The binder covers a surface of the chemotaxis protein CheY where two kinds of chemistry meet: a hydrophobic patch, largely on helices, and neighboring loops rich in acidic side chains. The binder is a nanobody, and each design below mutates the running best. All structures and binding outcomes here are computational estimates, and none has been measured.

CheY sequence: MKKKILIIDDDSDIIEALKLFLEAKGYEVKGETKPSKAIELFNSFKPDLAILDVMMDEPDEGFFIAQKIKKINPSCPLIIYSSISKALGYDFAKSEVIVAEDFVDKPADPNVLLDLLNKYLGGSNYD

Starting nanobody: EVQLVESGGGLVKPGGSLRLSCAASGFTFSRSMMFWFRQAPGKEREFVSAIGSSGFTLYADSVKGRFTISRDNAKNSLYLQMNSLRAEDTAVYYCVTVLREGGDNIAYWGQGTLVTVSS

Computed backbone of the complex, before any changes:
Amino acid sequence: MKKKILIIDDDSDIIEALKLFLEAKGYEVKGETKPSKAIELFNSFKPDLAILDVMMDEPDEGFFIAQKIKKINPSCPLIIYSSISKALGYDFAKSEVIVAEDFVDKPADPNVLLDLLNKYLGGSNYD
Amino acid sequence: EVQLVESGGGLVKPGGSLRLSCAASGFTFSRSMMFWFRQAPGKEREFVSAIGSSGFTLYADSVKGRFTISRDNAKNSLYLQMNSLRAEDTAVYYCVTVLREGGDNIAYWGQGTLVTVSS
């Protein structure tokens, strides 16, 4: 079965670009731009991995979503894809403040995200 | 124009308390995420605490249980209550926000307020 990826980011262009890229690699992908709907979609879609931007228009909701996802399903790998570390000049990747498996600074080559998906999910769903 | 002005720093003995304030202007404070960072002499800046528009809070492990972040949106003010202070809390404390401007996230830093914890 195809592995399911949830992308939470208020930039619909980011979601669409990542969705097209990852679907071409054999993943089933859903995106949500509204933080208020992210947890509902997480519960109904039951993704195998989530990609989350914590710097949304309501940025505290991104940190809240990260904690909620880990409470709902601690086994679901969470990748933070965000510009927050670059904007602040502080490396959140090693911080225990944000509970996530990996942290990628925006912008990144989509292959960086694909490599992490392979790391946590054991490779492509196609082939 | 974004302005962040910290106050309330000073000299305090170990075990003591201080309350830091940050007066904010030039942006919609009530819809922003606010941060406290600190920088000890000879060290890099480090995260202390954050508070979101909904009241959601984050704390570095080193301050959890001793520091309390809060905000007053009617006064455009951010606060940090620091209790059980230790020598390692000695640092310049900065009020910080990150605002989205033209597709970029831009950090704004106050000038800082010095906290010295010494016997």
């Amino acid at each position: 079965m195809k592995k399911k990826i949830l992308i939470i980011d208020d930039d619909s262009d980011i979601i669409e670009a990542l969705k097209l890229f990852l679907e071409a690699k054999g993943y089933e992908v859903k995106g949500e731009t509204k933080p208020s709907k992210a947890i509902e979609l997480f519960n109904s879609f039951k993704p195998d991995l989530a990609i989350l931007d914590v710097m949304m228009d309501e940025p505290d909701e991104g940190f809240f979503i990260a904690q909620k996802i880990k409470k709902i399903n601690p086994s679901c790998p969470l990748i933070i894809y965000s510009s927050i570390s670059k904007a602040l000049g502080y490396d959140f990747a090693k911080s225990e403040v944000i509970v996530a498996e990996d942290f990628v600074d925006k912008p990144a080559d989509p292959n960086v995200l694909l490599d992490l998906l392979n790391k946590y999910l054991g490779g492509s769903n196609y082939d | 124009e974004v302005q962040l002005v910290e106050s309330g720093g000073g000299l305090v003995k170990p075990g003591g308390s201080l309350r830091l304030s940050c007066a904010a202007s030039g942006f919609t404070f009530s819809r922003s995420m606010m941060f406290w960072f600190r920088q000890a002499p000879g060290k890099e800046r480090e995260f202390v605490s954050a508070i979101g528009s909904s009241g959601f809070t984050l704390y570095a492990d080193s301050v959890k249980g001793r520091f309390t972040i809060s905000r007053d949106n009617a006064k455009n003010s951010l606060y940090l209550q620091m209790n059980s202070l230790r020598a390692e809390d000695t640092a310049v404390y900065y009020c910080v926000t990150v605002l989205r401007e033209g597709g970029d996230n831009i950090a704004y830093w106050g000038q800082g307020t010095l906290v010295t914890v010494s016997s």

Residues are numbered sequentially along each chain, not by an antibody scheme. At the start, the nanobody's Phe35, Phe37, Val98, Ala107 and Trp109 gather around CheY's Leu88, while its Met33, Phe56 and Leu58 rest against CheY's Phe63. Among the binding loops, CDR2 hydrogen-bonds to target Asp60, and Arg100 in CDR3 forms salt bridges with target Asp10 and Asp57.

The first design, Phe35Leu/Gly52Arg, scores below the starting nanobody. Originally Phe35 lies against target Leu88 and Gly52 just grazes target Asp60. The mutant cannot be placed on CheY reliably, so its contacts offer no explanation.

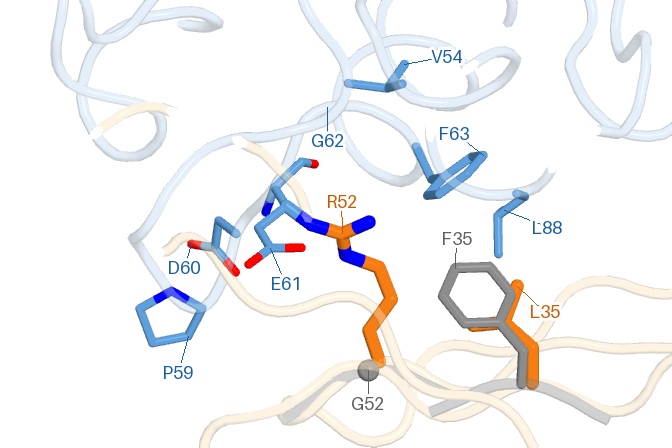
Phe35Leu/Gly52Arg is shown with target Asp60, Phe63 and Leu88, with old side chains in gray, new ones in orange and target residues in blue. In every panel, a dashed line is a polar contact in that particular model; the discussion ignores those that don't recur across predictions.

Met33Phe/Ser54Tyr is predicted to be harmless, but brings no gain. Phe33 keeps the contact with target Phe63 and reaches Pro59 and Asp60, while Tyr54 adds contact with target Glu61. Touching more of CheY is not enough here, and the start remains the running best.

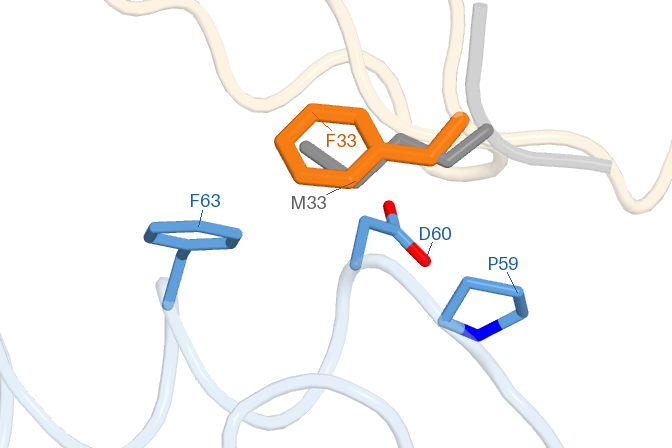
Met33Phe is shown beside target Pro59, Asp60 and Phe63.

Leu58Phe/Tyr59Ala scores about level with the start. Phenylalanine meets target Phe63 and Val97 as leucine does, and binder position 59 only brushes Val97 with either side chain.

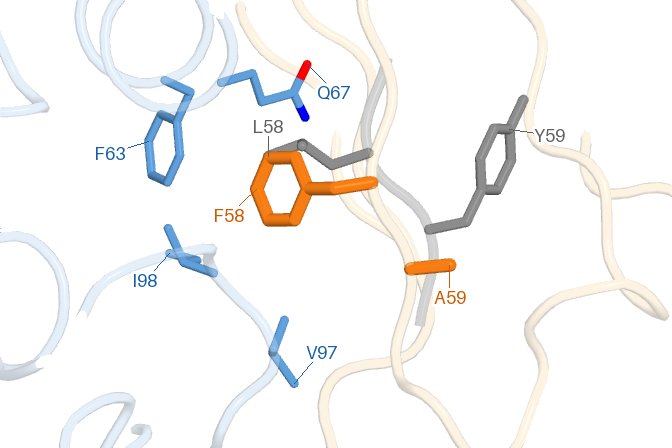
Leu58Phe/Tyr59Ala appears with target Phe63, Gln67 and Val97.

Ser32Asn/Asn105Asp is favored by the calculation and becomes the running best. Position 32 in CDR1 has no lasting contact with CheY before or after. In CDR3, Asp105 keeps the contact with target Met55 and the hydrogen bond to Ser83, and now also nestles against that serine. A carboxylate may be the better partner for its hydroxyl, though the mutations are not tested separately.

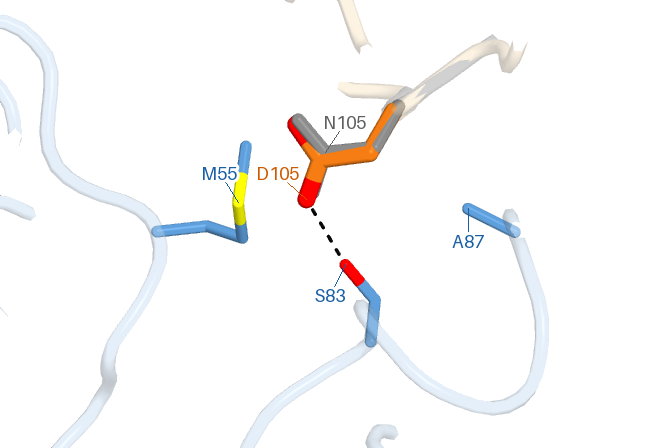
Asn105Asp is drawn among target Met55, Ser83 and Ala87.

Ser53Thr leaves predicted binding about the same and is not kept. In the current model, binder Ser53 hydrogen-bonds to target Glu61. Threonine retains the hydroxyl and this bonding, and an added bond to the backbone of target Pro59 brings no clear benefit.

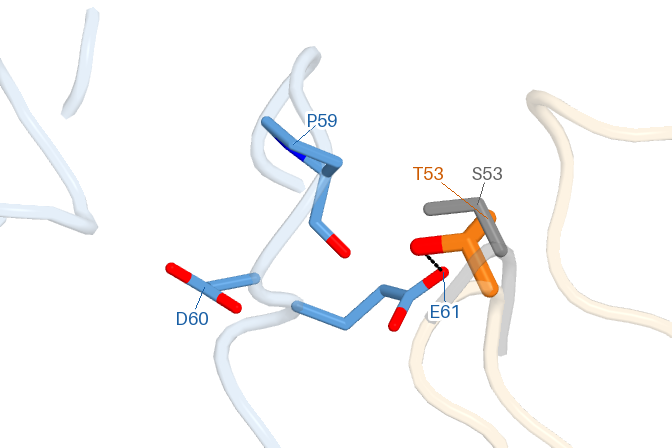
Ser53Thr is shown with target Pro59, Asp60 and Glu61.

For Gly52Ala/Ser54Glu, the calculation shows no real preference. Ala52 makes fuller contact with target Glu61. Glu54 gives up serine's hydrogen bond to that residue and settles against target Pro59, close to the like-charged Asp60. Gains and losses may cancel, and the running best stands.

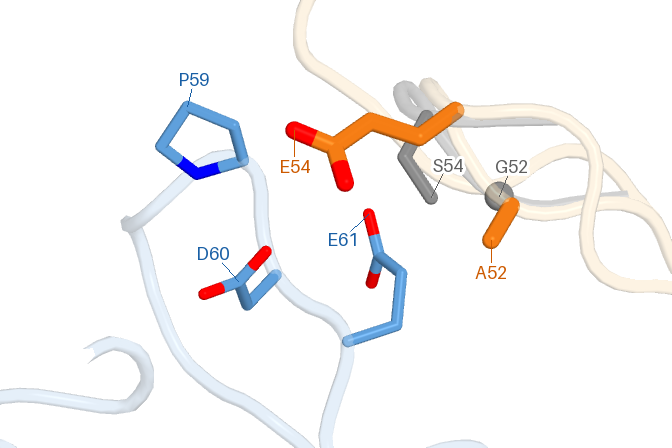
Gly52Ala/Ser54Glu appears beside target Pro59, Asp60 and Glu61.

Phe56Arg/Leu58Tyr is predicted to strengthen binding, and both mutations carry forward. Where Phe56 lay against target Phe63, Phe64 and Gln67, Arg56 keeps Phe64 and forms salt bridges with Asp60 and Glu61. Tyr58 retains leucine's contacts with target Phe63 and Val97, picks up Gln67 and hydrogen-bonds to the backbone of Phe64. Together they seem to answer the acidic loop while keeping the aromatic patch covered, although binder Asp105 loses touch with target Met55.

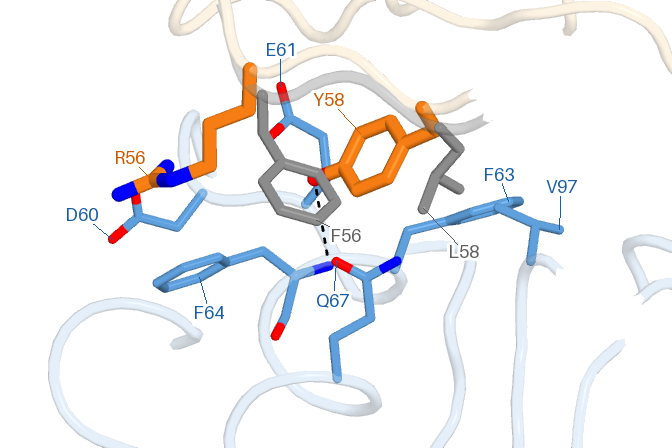
Phe56Arg/Leu58Tyr is shown with target Asp60, Glu61, Phe63, Phe64, Gln67 and Val97.

Ser53Ile/Ser54Asn scores on a par with the running best and is set aside. Position 53 only skims CheY either way. Asn54 preserves serine's hydrogen bond to target Glu61 and adds one from its backbone to Asp60, so the polar character of the site survives.

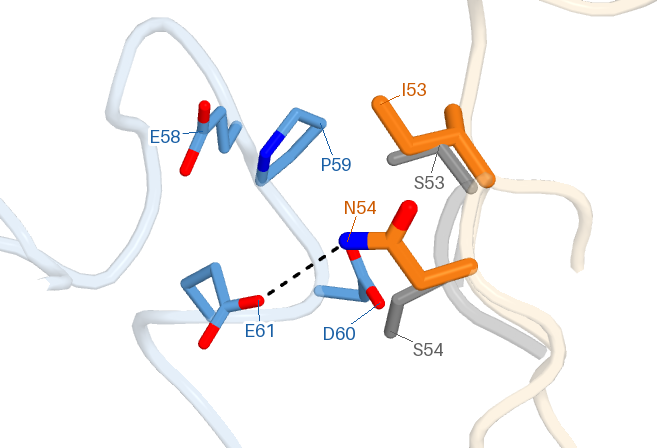
Ser53Ile/Ser54Asn is drawn along the target loop from Glu58 to Glu61.

Tyr58Phe/Arg100Val is disfavored by the calculation. Phe58 still covers the aromatic patch but lacks the hydroxyl to bond with the backbone of target Phe64. Val100 loses arginine's salt bridge to target Asp10 and finds no stable replacement. Either polar loss could be responsible.

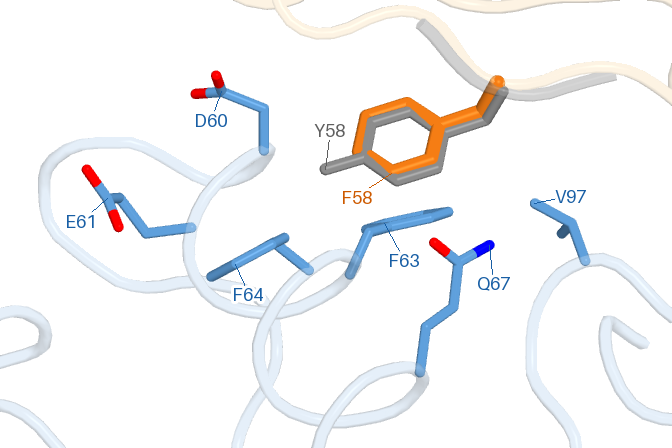
Tyr58Phe appears with target Phe63, Phe64, Gln67 and Val97.

With Ser53Arg/Val98Thr, the prediction hardly moves and the running best stays. Arg53 only grazes target Glu58 and Asp60, so a positive charge near acids does not guarantee a salt bridge. Thr98, similar in shape to valine, keeps the contacts with target Met55 and Leu88.

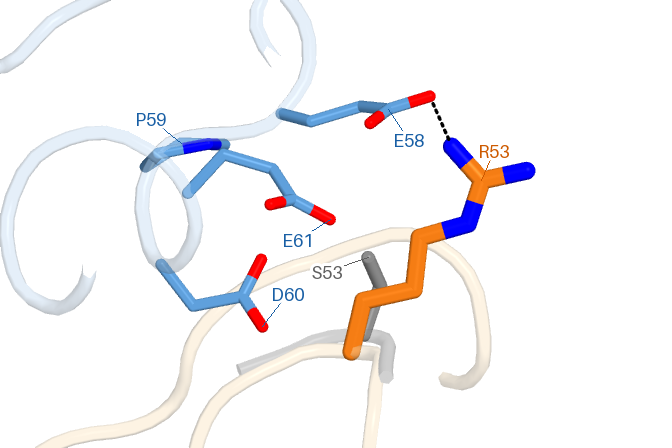
Ser53Arg is shown near target Glu58, Pro59, Asp60 and Glu61.

Ser54Asn/Arg56Ala is predicted to weaken binding. Alanine gives up the salt bridges to target Asp60 and Glu61 and the contact with Phe64, and binder position 54 loses its hydrogen bond to Glu61. Because Ser54Asn was tolerated in an earlier pairing, the missing arginine is the likelier cause.

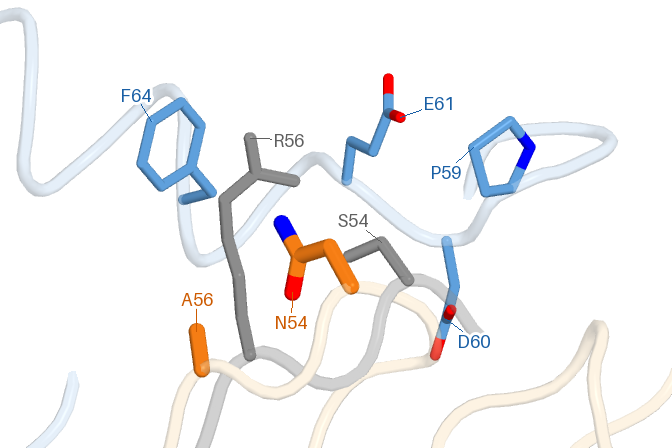
Ser54Asn/Arg56Ala is drawn with target Asp60, Glu61 and Phe64.

Arg56Ile/Asp105Tyr scores far below the running best. Ile56 still touches target Phe64 but cannot form salt bridges. Tyr105 trades the hydrogen bond to target Ser83 for contacts with Met55, Met56 and Pro59 and bonds to that loop's backbone. Binder Phe47 also parts from target Phe92. The new contacts apparently cannot replace the old.

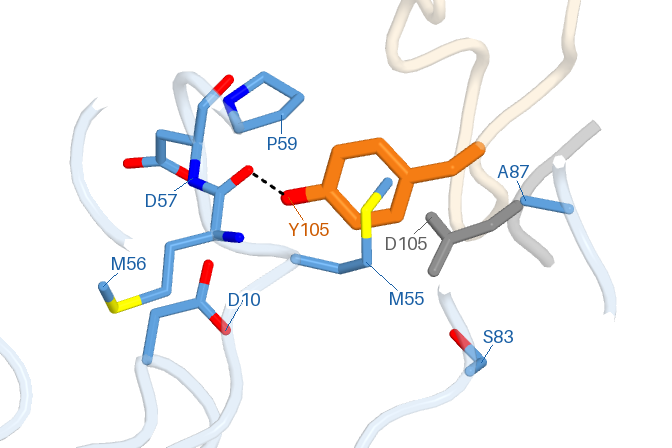
Asp105Tyr appears among target Met55, Met56, Asp57, Pro59 and Ser83.

Gly52Arg, on its own, is predicted to be very harmful. Glycine has no persistent contact here, whereas arginine reaches target Phe63 and Phe64. Its neighbors seem to be crowded out: binder Arg56 loses its hold on target Glu61 and Phe64, and binder Tyr58 leaves target Phe63.

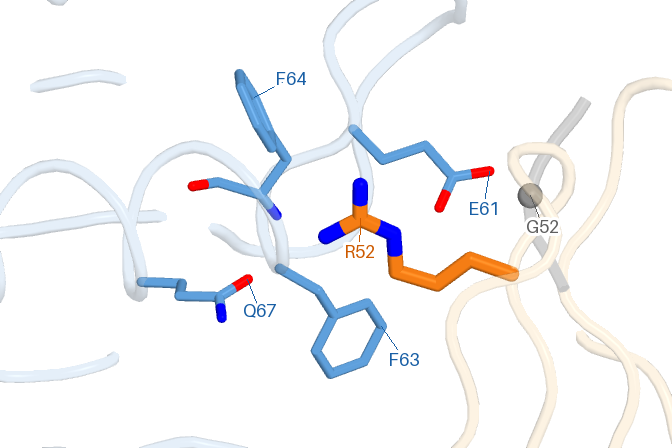
Gly52Arg is shown with target Glu61, Phe63, Phe64 and Gln67.

Arg56Val/Arg100His scores below the running best. Val56 keeps only the contact with target Phe64, and His100 offers a hydrogen bond to target Asp57 in place of the salt bridge to Asp10. Both mutations remove positive charge facing acidic loops, which plausibly explains the drop.

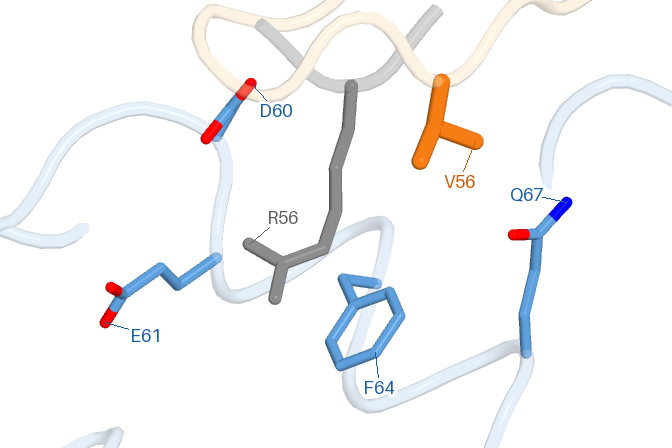
Arg56Val is drawn beside target Asp60, Glu61 and Phe64.

Gly52Asn is predicted to be helpful and joins the running best. Asparagine fits against target Asp60 and hydrogen-bonds to its backbone, where glycine had no stable contact. Binder Phe37 also gains contact with target Phe92, and Arg56 rests against target Glu61. This lone mutation earns the credit, probably because a compact amide can bond to the loop without displacing its neighbors.

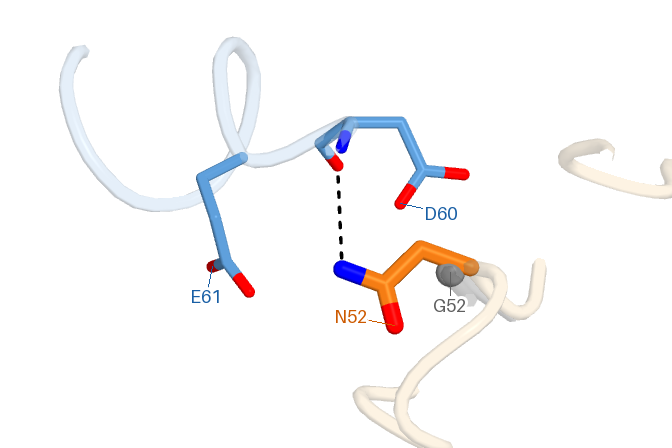
Gly52Asn appears next to target Asp60 and Glu61.

Met33Ser/Asp105Val is strongly disfavored. Ser33 hydrogen-bonds to target Asp60 but lacks methionine's contact with Phe63, while Val105 touches target Ser83 without bonding to it. Binder Phe35 and Phe37 also lose target Leu88 and Phe92, respectively, suggesting that the disturbance spreads into the hydrophobic patch.

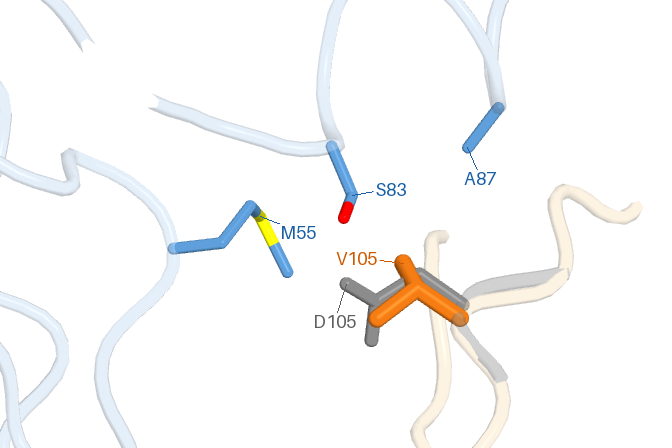
Asp105Val is shown among target Met55, Ser83 and Ala87.

Arg56Tyr/Ala107Met is predicted to weaken binding greatly. Beforehand, Arg56 pairs with target Glu61 and Ala107 sits against target Leu88. Lost charge or added bulk could matter, but the mutant has no trustworthy modelled position from which to judge.

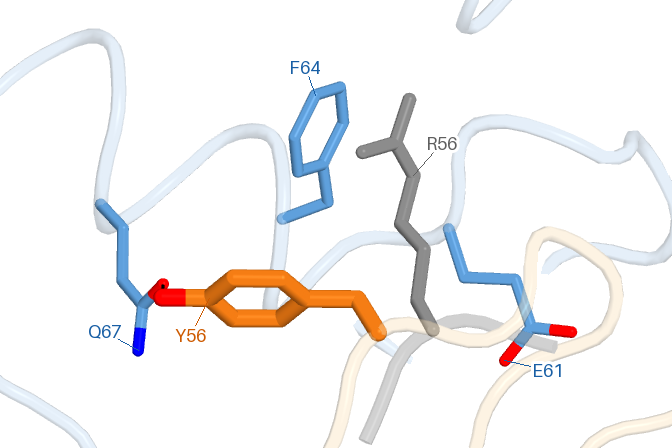
Arg56Tyr is drawn with target Glu61, Phe64 and Gln67.

Asn32Ile/Ser53Met scores below the running best. Position 32 loses only a glancing contact with target Asp60. Met53 lies along target Glu58, Pro59 and Asp60 but gives up serine's hydrogen bonding to Asp60, and binder Met33 loses its backbone bond to the same residue. Position 53 tolerated changes earlier, so it may matter more once Asn52 is part of this network.

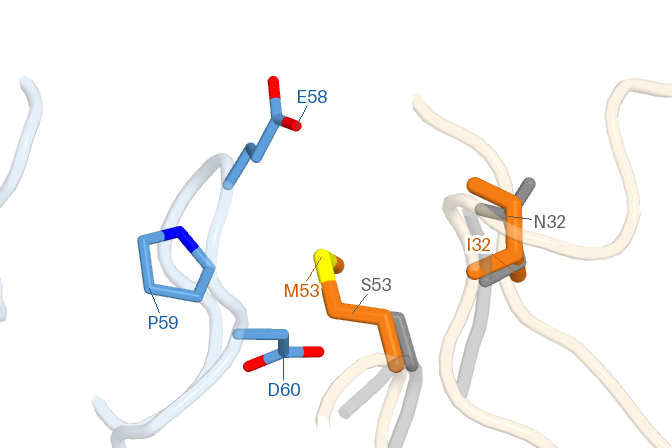
Asn32Ile/Ser53Met appears beside target Glu58, Pro59 and Asp60.

The best design overall is Ser32Asn/Gly52Asn/Phe56Arg/Leu58Tyr/Asn105Asp. It scores far above the start, and its interface is predicted with confidence.

Its sequence: EVQLVESGGGLVKPGGSLRLSCAASGFTFSRNMMFWFRQAPGKEREFVSAINSSGRTYYADSVKGRFTISRDNAKNSLYLQMNSLRAEDTAVYYCVTVLREGGDDIAYWGQGTLVTVSS

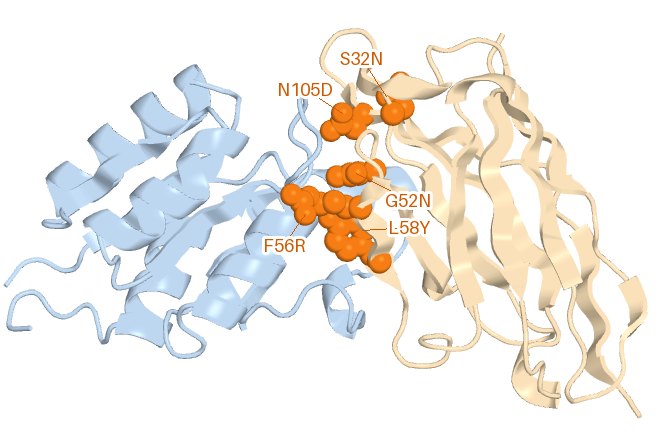
The whole complex shows CheY in pale blue and the nanobody in pale orange, with side chains that differ from the start as orange spheres.

The predictions favor a binder that covers CheY's hydrophobic patch and meets its acidic loops with well-placed polar groups. Binder Phe35, Phe37, Val98, Ala107 and Trp109 surround target Leu88, and framework Phe37 and Phe47 cover target Tyr90 and Phe92, though these framework residues are never varied. Target Phe63 suits sizable hydrophobic partners, such as methionine or phenylalanine at binder position 33 and a tyrosine at 58 that can also bond to the target backbone.

On the polar side, the calculations favor binder arginines at 56 and 100, facing target Glu61 and Asp10, and an aspartate at 105 for target Ser83, all on evidence from paired mutations. The clearest single preference is asparagine at binder position 52, with Ser53 beside it also bonding to target Asp60. The predictions argue against arginine at 52, against stripping the charge from 56 or 100, and against trading established hydrogen bonds for extra bulk.